The starting design is a 71-residue minibinder modelled against a DUF1566 domain-containing protein from Burkholderiales. It lays a short strand alongside a strand of the target and rests its third helix on the neighbouring side chains.

Target sequence: MQQVQIPPLAEGEVYVCSVGDRRGELTHLILLPGDNERASQPDQQKWAEEIKGGDLPTLAEHALMREHCPEEFKDAVYWSKRNDGDGFAWSTDFGSGIQYCDDEDDNFRARRVRRFKG

Starting binder sequence: MRLKVQLTPSLGLNPEDLQKIEKFANKLGGKKDITAEEAKSLYNESSKDVDEESRKLMKPILERALSKLAQ

In silico complex, binder last:
């Protein structure tokens, strides 16, 4: 059994989980501090990147966080990283767990993550 | 209107019902000029044959569609 080493966390960070790919490489998902007020998806992406290594979560990562640390999110809609490039992007409603494709200019909340391999 | 949804297995729903919910959302989003009355009728028709947990998720989808129609 391969042992997962949880990385040292900075103040306010929450370890969410580690995900293995088809080659057995682990990516560790860390929730960063901050829960940003509603803004467009592109603006939330910029906000997420203000922290070094910061990013919006993928839809799959939203689902993992809703499962593993639901208390870290409000009962609200949060933008994900997925922007289809056609004026639409994807969000997760953390109350229901449903993921929606919406106009990228809609105003939703965001939280940000960092990832590292190990 | 553009209304697409994605449902994960972690919601714990019957797999057959997951397909029915996604089909319902696709019908709502695929109809040009759908009215609020038509959306509600589609909800009523689509929700008959799913379990209670699945029906609970179809209602937020309907409400989202109605909100978009009101814009």
């Amino acid at each position: 059994m391969q042992q997962v080493q949880i990385p040292p966390l900075a103040e306010g960070e929450v370890y969410v989980c580690s995900v293995g790919d088809r080659r057995g490489e682990l990516t560790h998902l860390i929730l960063l501090p901050g829960d940003n007020e509603r803004a467009s998806q592109p603006d939330q992406q910029k906000w997420a990147e203000e922290i070094k290594g910061g990013d919006l979560p993928t839809l799959a990562e939203h689902a993992l966080m809703r499962e593993h640390c639901p208390e870290e999110f409000k009962d609200a809609v949060y933008w994900s990283k997925r922007n289809d490039g056609d004026g639409f992007a994807w969000s997760t409603d953390f109350g229901s767990g449903i993921q929606y494709c919406d106009d990228e200019d809609d105003n939703f909340r965001a939280r940000r993550v960092r990832r590292f391999k190990g | 209107m553009r209304l697409k949804v994605q449902l994960t297995p972690s919601l714990g729903l019957n797999p057959e019902d997951l397909q029915k919910i996604e089909k319902f959302a696709n019908k709502l989003g695929g109809k040009k000029d759908i009215t609020a009355e038509e959306a509600k009728s589609l909800y009523n028709e689509s929700s008959k044959d799913v379990d209670e947990e699945s029906r609970k998720l179809m209602k937020p989808i309907l409400e989202r569609a109605l909100s978009k129609l009101a814009q």

The strands pair through backbone hydrogen bonds, binder K4 with target C101 and binder Q6 with target Q99. Binder L3, V5, L7, L57 and I61 gather around the target's I98 and Y100, while binder L11 touches target G97. Salt bridges join binder R2 to target D86, and binder R64 and K68 to target D102.

All structures and binding effects described here are computed, and none has been measured in a laboratory. Each new design is made from, and compared with, the best so far, called the working design.

The first design carries Q6Y in the binder's strand, where glutamine adds a side-chain hydrogen bond to its backbone pairing with target Q99. It ranks worse than the start. No reliable pose emerges, but a rigid tyrosine ring probably cannot reproduce the bond made by the flexible amide.

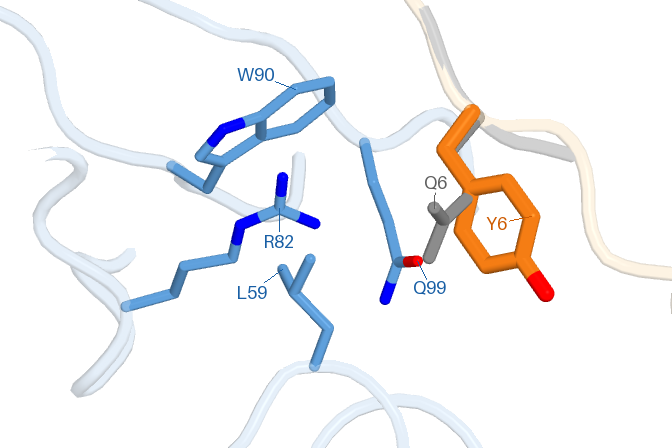
Q6Y is shown near target L59, W90 and Q99, with the old side chain gray, the new one orange and target residues blue. Throughout, dashed lines are the polar contacts of just the one model drawn; the text counts only contacts that most of the models share.

One position earlier, V5A shortens a valine that lies against target I98 and Y100. This design ranks far worse, and its placement is uncertain. Alanine covers less hydrophobic surface and has less preference for strands than valine, so both packing and pairing may suffer.

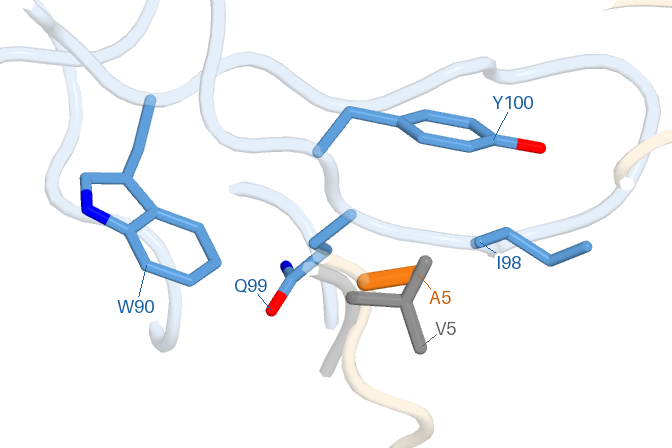
V5A is shown with target W90, I98, Q99 and Y100.

In the third helix, R64I replaces the arginine that leans on target Y100 and forms a salt bridge with D102. The result ranks far worse. There is no dependable pose to inspect, though isoleucine clearly has no polar group to offer D102, which may explain the drop.

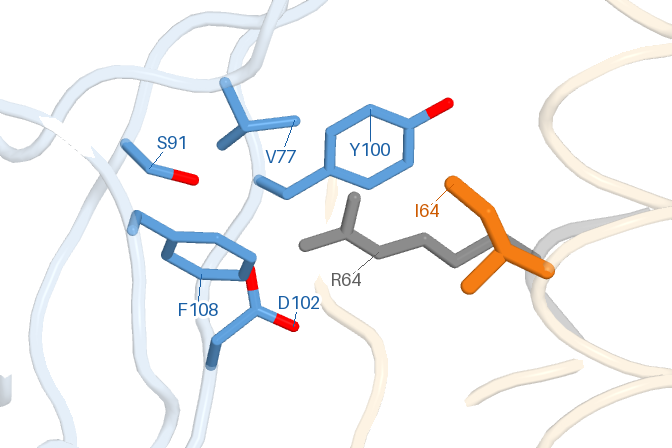
R64I is overlaid on the earlier pose beside target Y100, D102 and F108.

L7V/R64F puts an aromatic ring in place of that arginine and also shortens the binder loop leucine that contacts target I98. It too ranks far worse, with no trustworthy placement. Phenylalanine cannot hydrogen-bond to D102 and valine may fall short of I98, so either could be responsible.

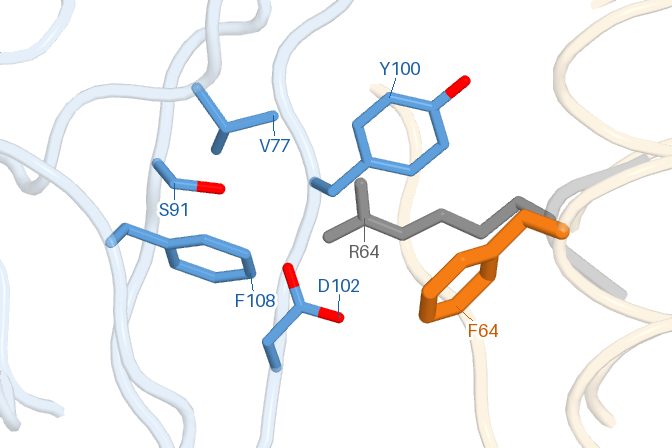
R64F is overlaid on the earlier pose among target V77, Y100, D102 and F108.

L7E changes the loop leucine alone, bringing a carboxylate to its contact with target I98. The design ranks far worse. Its binding geometry is unresolved, but a charged group is a poor partner for isoleucine and is costly to strip of water.

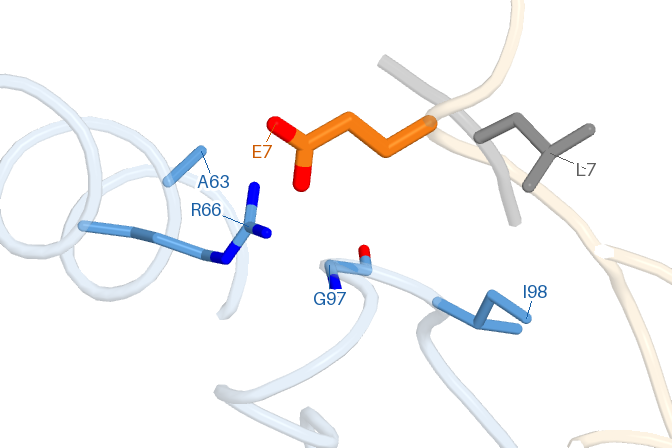
L7E appears with target A63, R66, G97 and I98.

K4Q/P60M alters the strand lysine whose backbone pairs with target C101, along with a third-helix proline that only grazes target I98 and Y100. The pair ranks worse and cannot be placed with confidence. Glutamine can make the same backbone bonds as lysine, so the starting contacts offer no clear explanation.

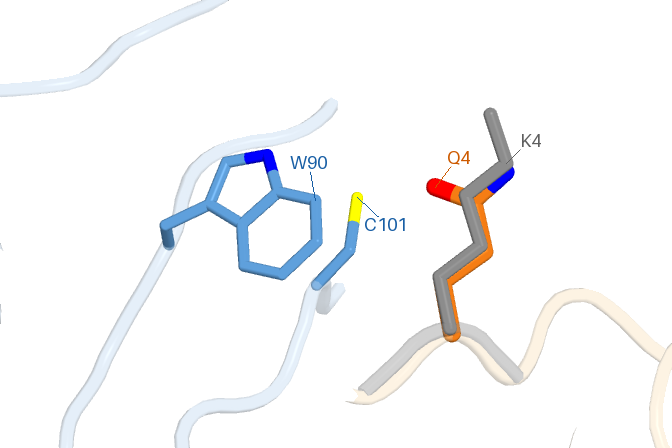
K4Q is drawn next to target W90 and C101.

V5N/T8A returns to the valine over target I98 and Y100 and also trims a loop threonine that brushes target A63 and Q99. This combination ranks far worse, without a settled pose. A polar asparagine on hydrophobic surface is the likelier cause, given V5A, although T8A may contribute.

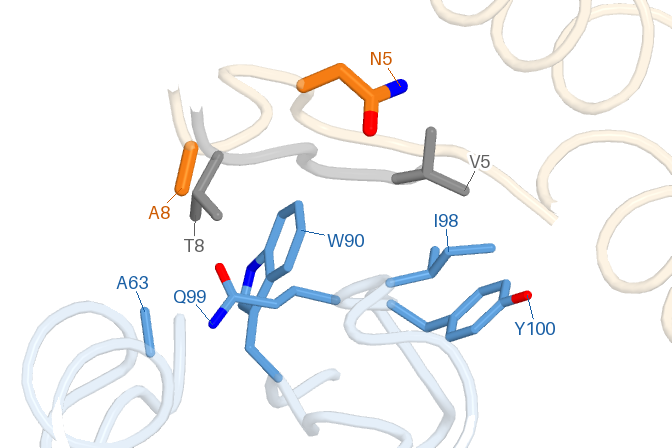
V5N/T8A is overlaid on the earlier pose with target A63, I98, Q99 and Y100.

T8K/L57E introduces two charges, one at the same threonine and one at a third-helix leucine resting on target I98. Its ranking is far worse, and its contacts cannot be read reliably. As with L7E, a carboxylate beside I98 is a plausible problem, but the lysine's share is unknown.

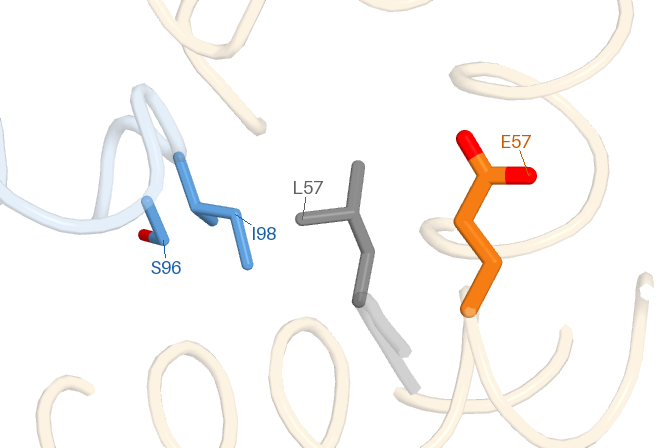
L57E is superimposed on the earlier pose near target S96 and I98.

Q6E/P60V turns the amide that bonds to target Q99 into an acid, and the proline near target I98 and Y100 into valine. The design ranks far worse and yields no convincing complex. Glutamate's side chain cannot donate a hydrogen bond, and beta-branched valine is a mediocre helix former; either might matter.

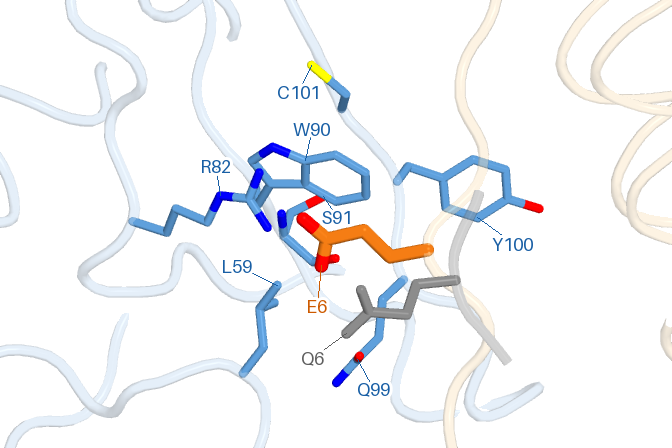
Q6E is superimposed on the earlier pose with target R82, W90 and Q99.

L7A/I61M changes two hydrophobic binder residues, the loop leucine on target I98 and a helix isoleucine spanning I98 and Y100. Together the substitutions rank far worse. The pose is uncertain, but alanine probably leaves I98 less covered, and flexible methionine may not fill the space as isoleucine does.

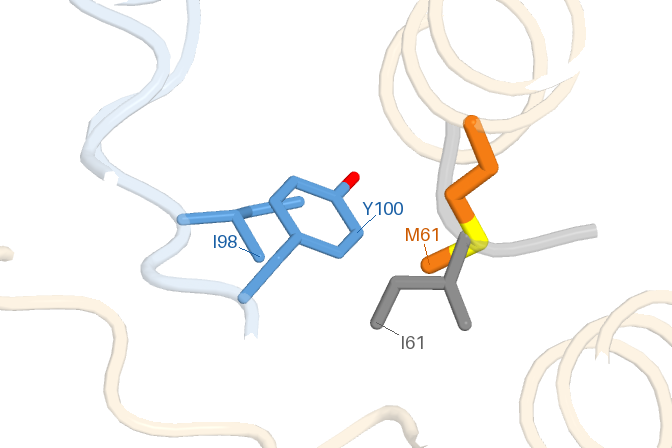
I61M is shown against target I98 and Y100.

R64Q tries a neutral amide in place of the arginine that contacts target Y100 and D102. It ranks far worse, again with no reliable placement. Hydrogen-bonding ability alone is evidently insufficient, which suggests that the side chain's shape and its fit against Y100 also count.

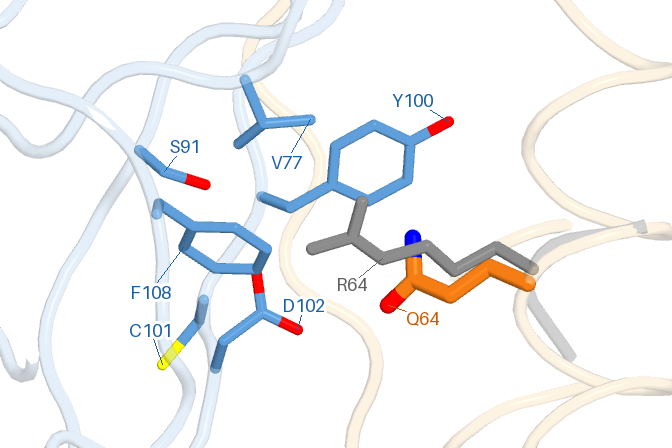
R64Q is laid onto the earlier pose beside target Y100, D102 and F108.

P60A changes only the helix proline at the fringe of target I98 and Y100. This design ranks better than the start and becomes the working design. A60 makes only glancing contact with those residues and target S96, so new packing hardly explains the gain. Alanine may instead steady the helix by restoring the backbone hydrogen-bond donor that proline lacks. Methionine and valine restore it too, so small size may matter, though both came with other substitutions.

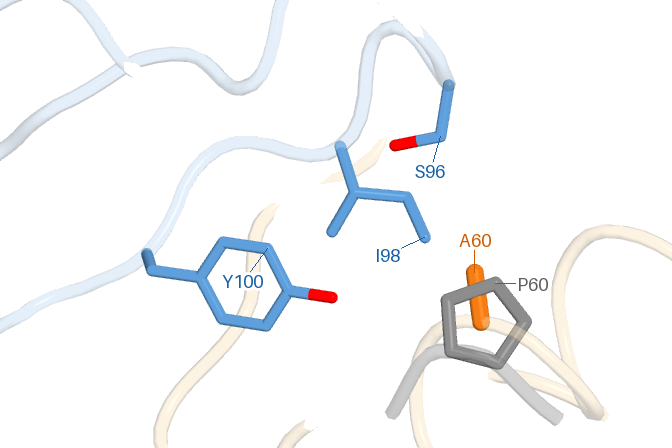
P60A is drawn with target S96, I98 and Y100.

With A60 in place, R2K/L7V changes two binder loop residues: the arginine, which in the working design lies on target F88, and the leucine on target I98. The outcome is a far worse ranking. K2 keeps the F88 contact and forms a salt bridge with target D86, whereas V7 has no lasting contact with the target. That points toward position 7, in keeping with every other replacement of this leucine, although R2K is not tested alone.

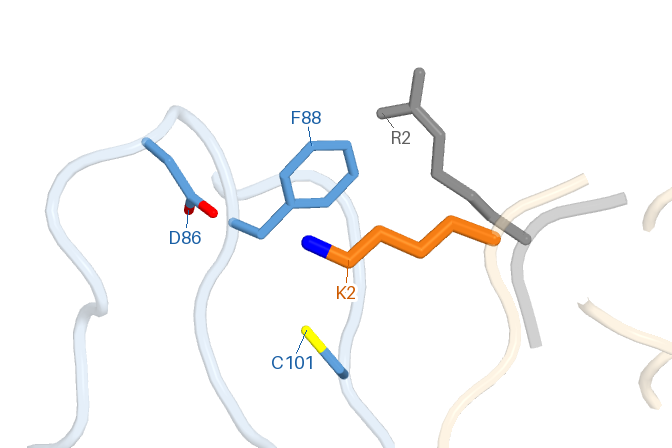
R2K appears beside target D86, F88 and C101.

R2G/K68L removes the side chain on target F88 and replaces the helix lysine that pairs with target D102. This also ranks far worse than the working design. G2 merely skims target C101, and L68 finds no steady partner. Losing a packing contact and a salt bridge together probably accounts for the fall, in unknown proportions.

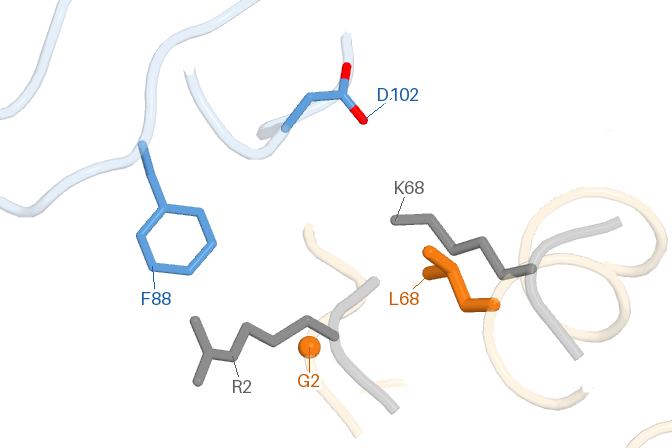
R2G/K68L is shown with target F88 and D102.

L3F/R64H places rings at two positions touching target Y100, a loop leucine and the helix arginine that also pairs with target D102. The design ranks better, and both substitutions join P60A in the working design. F3 stays on Y100, while H64 lies against Y100 and target F108 and hydrogen-bonds to D102. Elsewhere, binder Q6 and K68 gain packing with target Q99 and D102, respectively, as binder R2 and K4 lose theirs with target F88 and C101.

Like arginine, histidine combines a broad, flat group with hydrogen bonding, whereas isoleucine and phenylalanine lack the polarity and glutamine offers less surface. This could explain the pattern at position 64, but the gain cannot be separated from that of L3F.

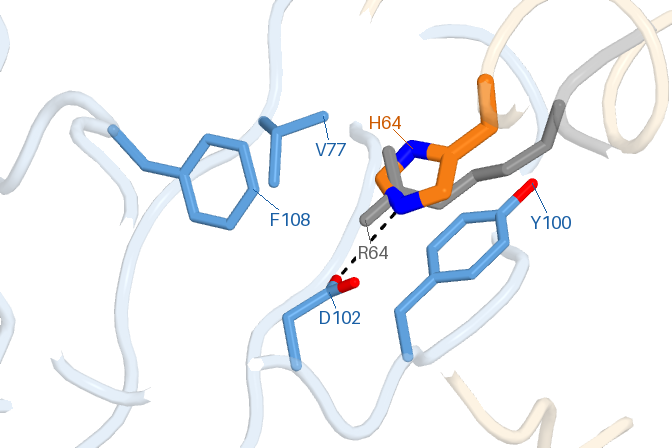
R64H is drawn among target V77, Y100, D102 and F108.

T8S/K68Y alters the threonine that lightly touches target Q99 and the lysine that now forms salt bridges with target D102 and D106. Against the updated working design, it ranks worse. S8 makes no persistent contact, while Y68 hydrogen-bonds to both aspartates and rests against D106. Neutral hydrogen bonds may be a poor exchange for a positive charge on this acidic patch, though T8S could also play a part.

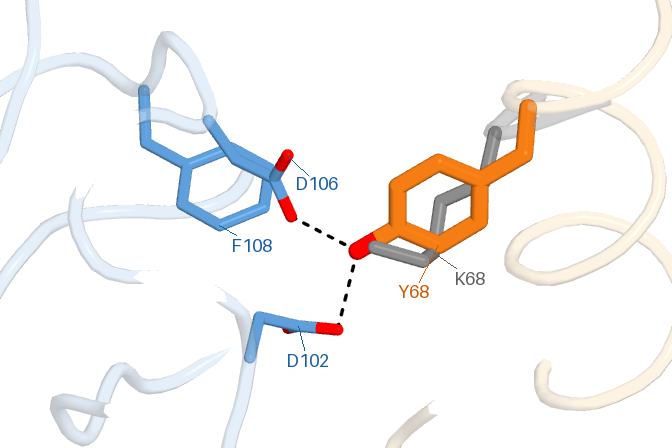
K68Y is shown near target D102, D106 and F108.

V5I/S67D enlarges the strand valine on target I98 and Y100 and puts an acid in place of a third-helix serine that has no regular target contact. This design ranks better, and both substitutions are kept. I5 holds the same partners, D67 forms a salt bridge with R38 in a target loop, and binder Q71 gains contact with target N107. Isoleucine retains valine's strand-friendly branching and may fill the site more fully, while aspartate extends the interface. Either or both could supply the improvement.

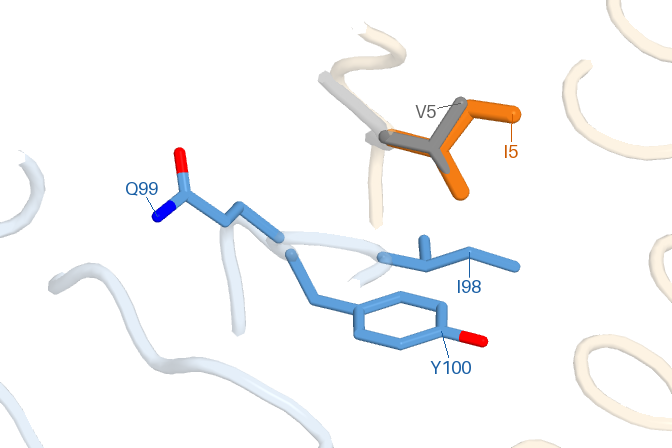
V5I appears with target I98, Q99 and Y100.

The best design overall is L3F/V5I/P60A/R64H/S67D, which ranks far better than the start and has a confidently predicted interface.

Final binder sequence: MRFKIQLTPSLGLNPEDLQKIEKFANKLGGKKDITAEEAKSLYNESSKDVDEESRKLMKAILEHALDKLAQ

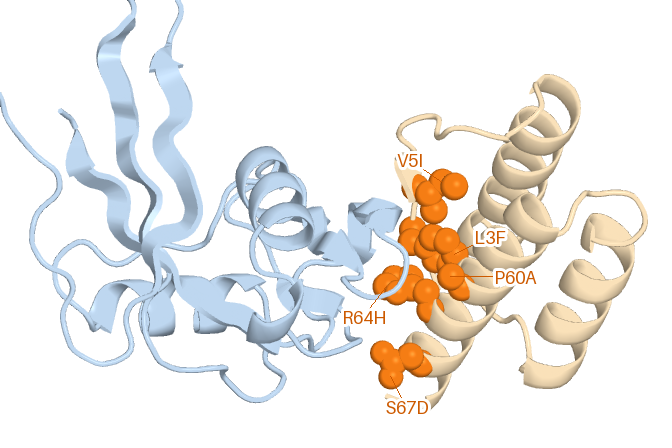
The whole final complex is shown with the target pale blue, the binder pale orange and the side chains that differ from the start as orange spheres.

Against this target, the predictions favor a binder that pairs its backbone with target Q99 and C101 and surrounds target I98 and Y100 with hydrophobic side chains. Binder K4 and Q6 provide the pairing, with Q6 adding a side-chain hydrogen bond and contact with target W90. The hydrophobic cover comes from a beta-branched residue at binder position 5, a full-length leucine at 7, and F3, L57 and I61.

Along the binder's third helix, the predictions favor a small helix former at 60 and a flat, hydrogen-bonding side chain at 64, where histidine meets target V77, Y100, F108 and D102. Beyond these they favor complementary charges, with an acid at 67 facing target R38 and a lysine at 68 facing target D102 and D106. The changes to avoid are smaller or polar residues in the hydrophobic cover, tyrosine or glutamate at 6, a purely hydrophobic residue or glutamine at 64, and loss of the positive charge at 68. Several of these preferences rest on paired substitutions, and all concern predicted binding.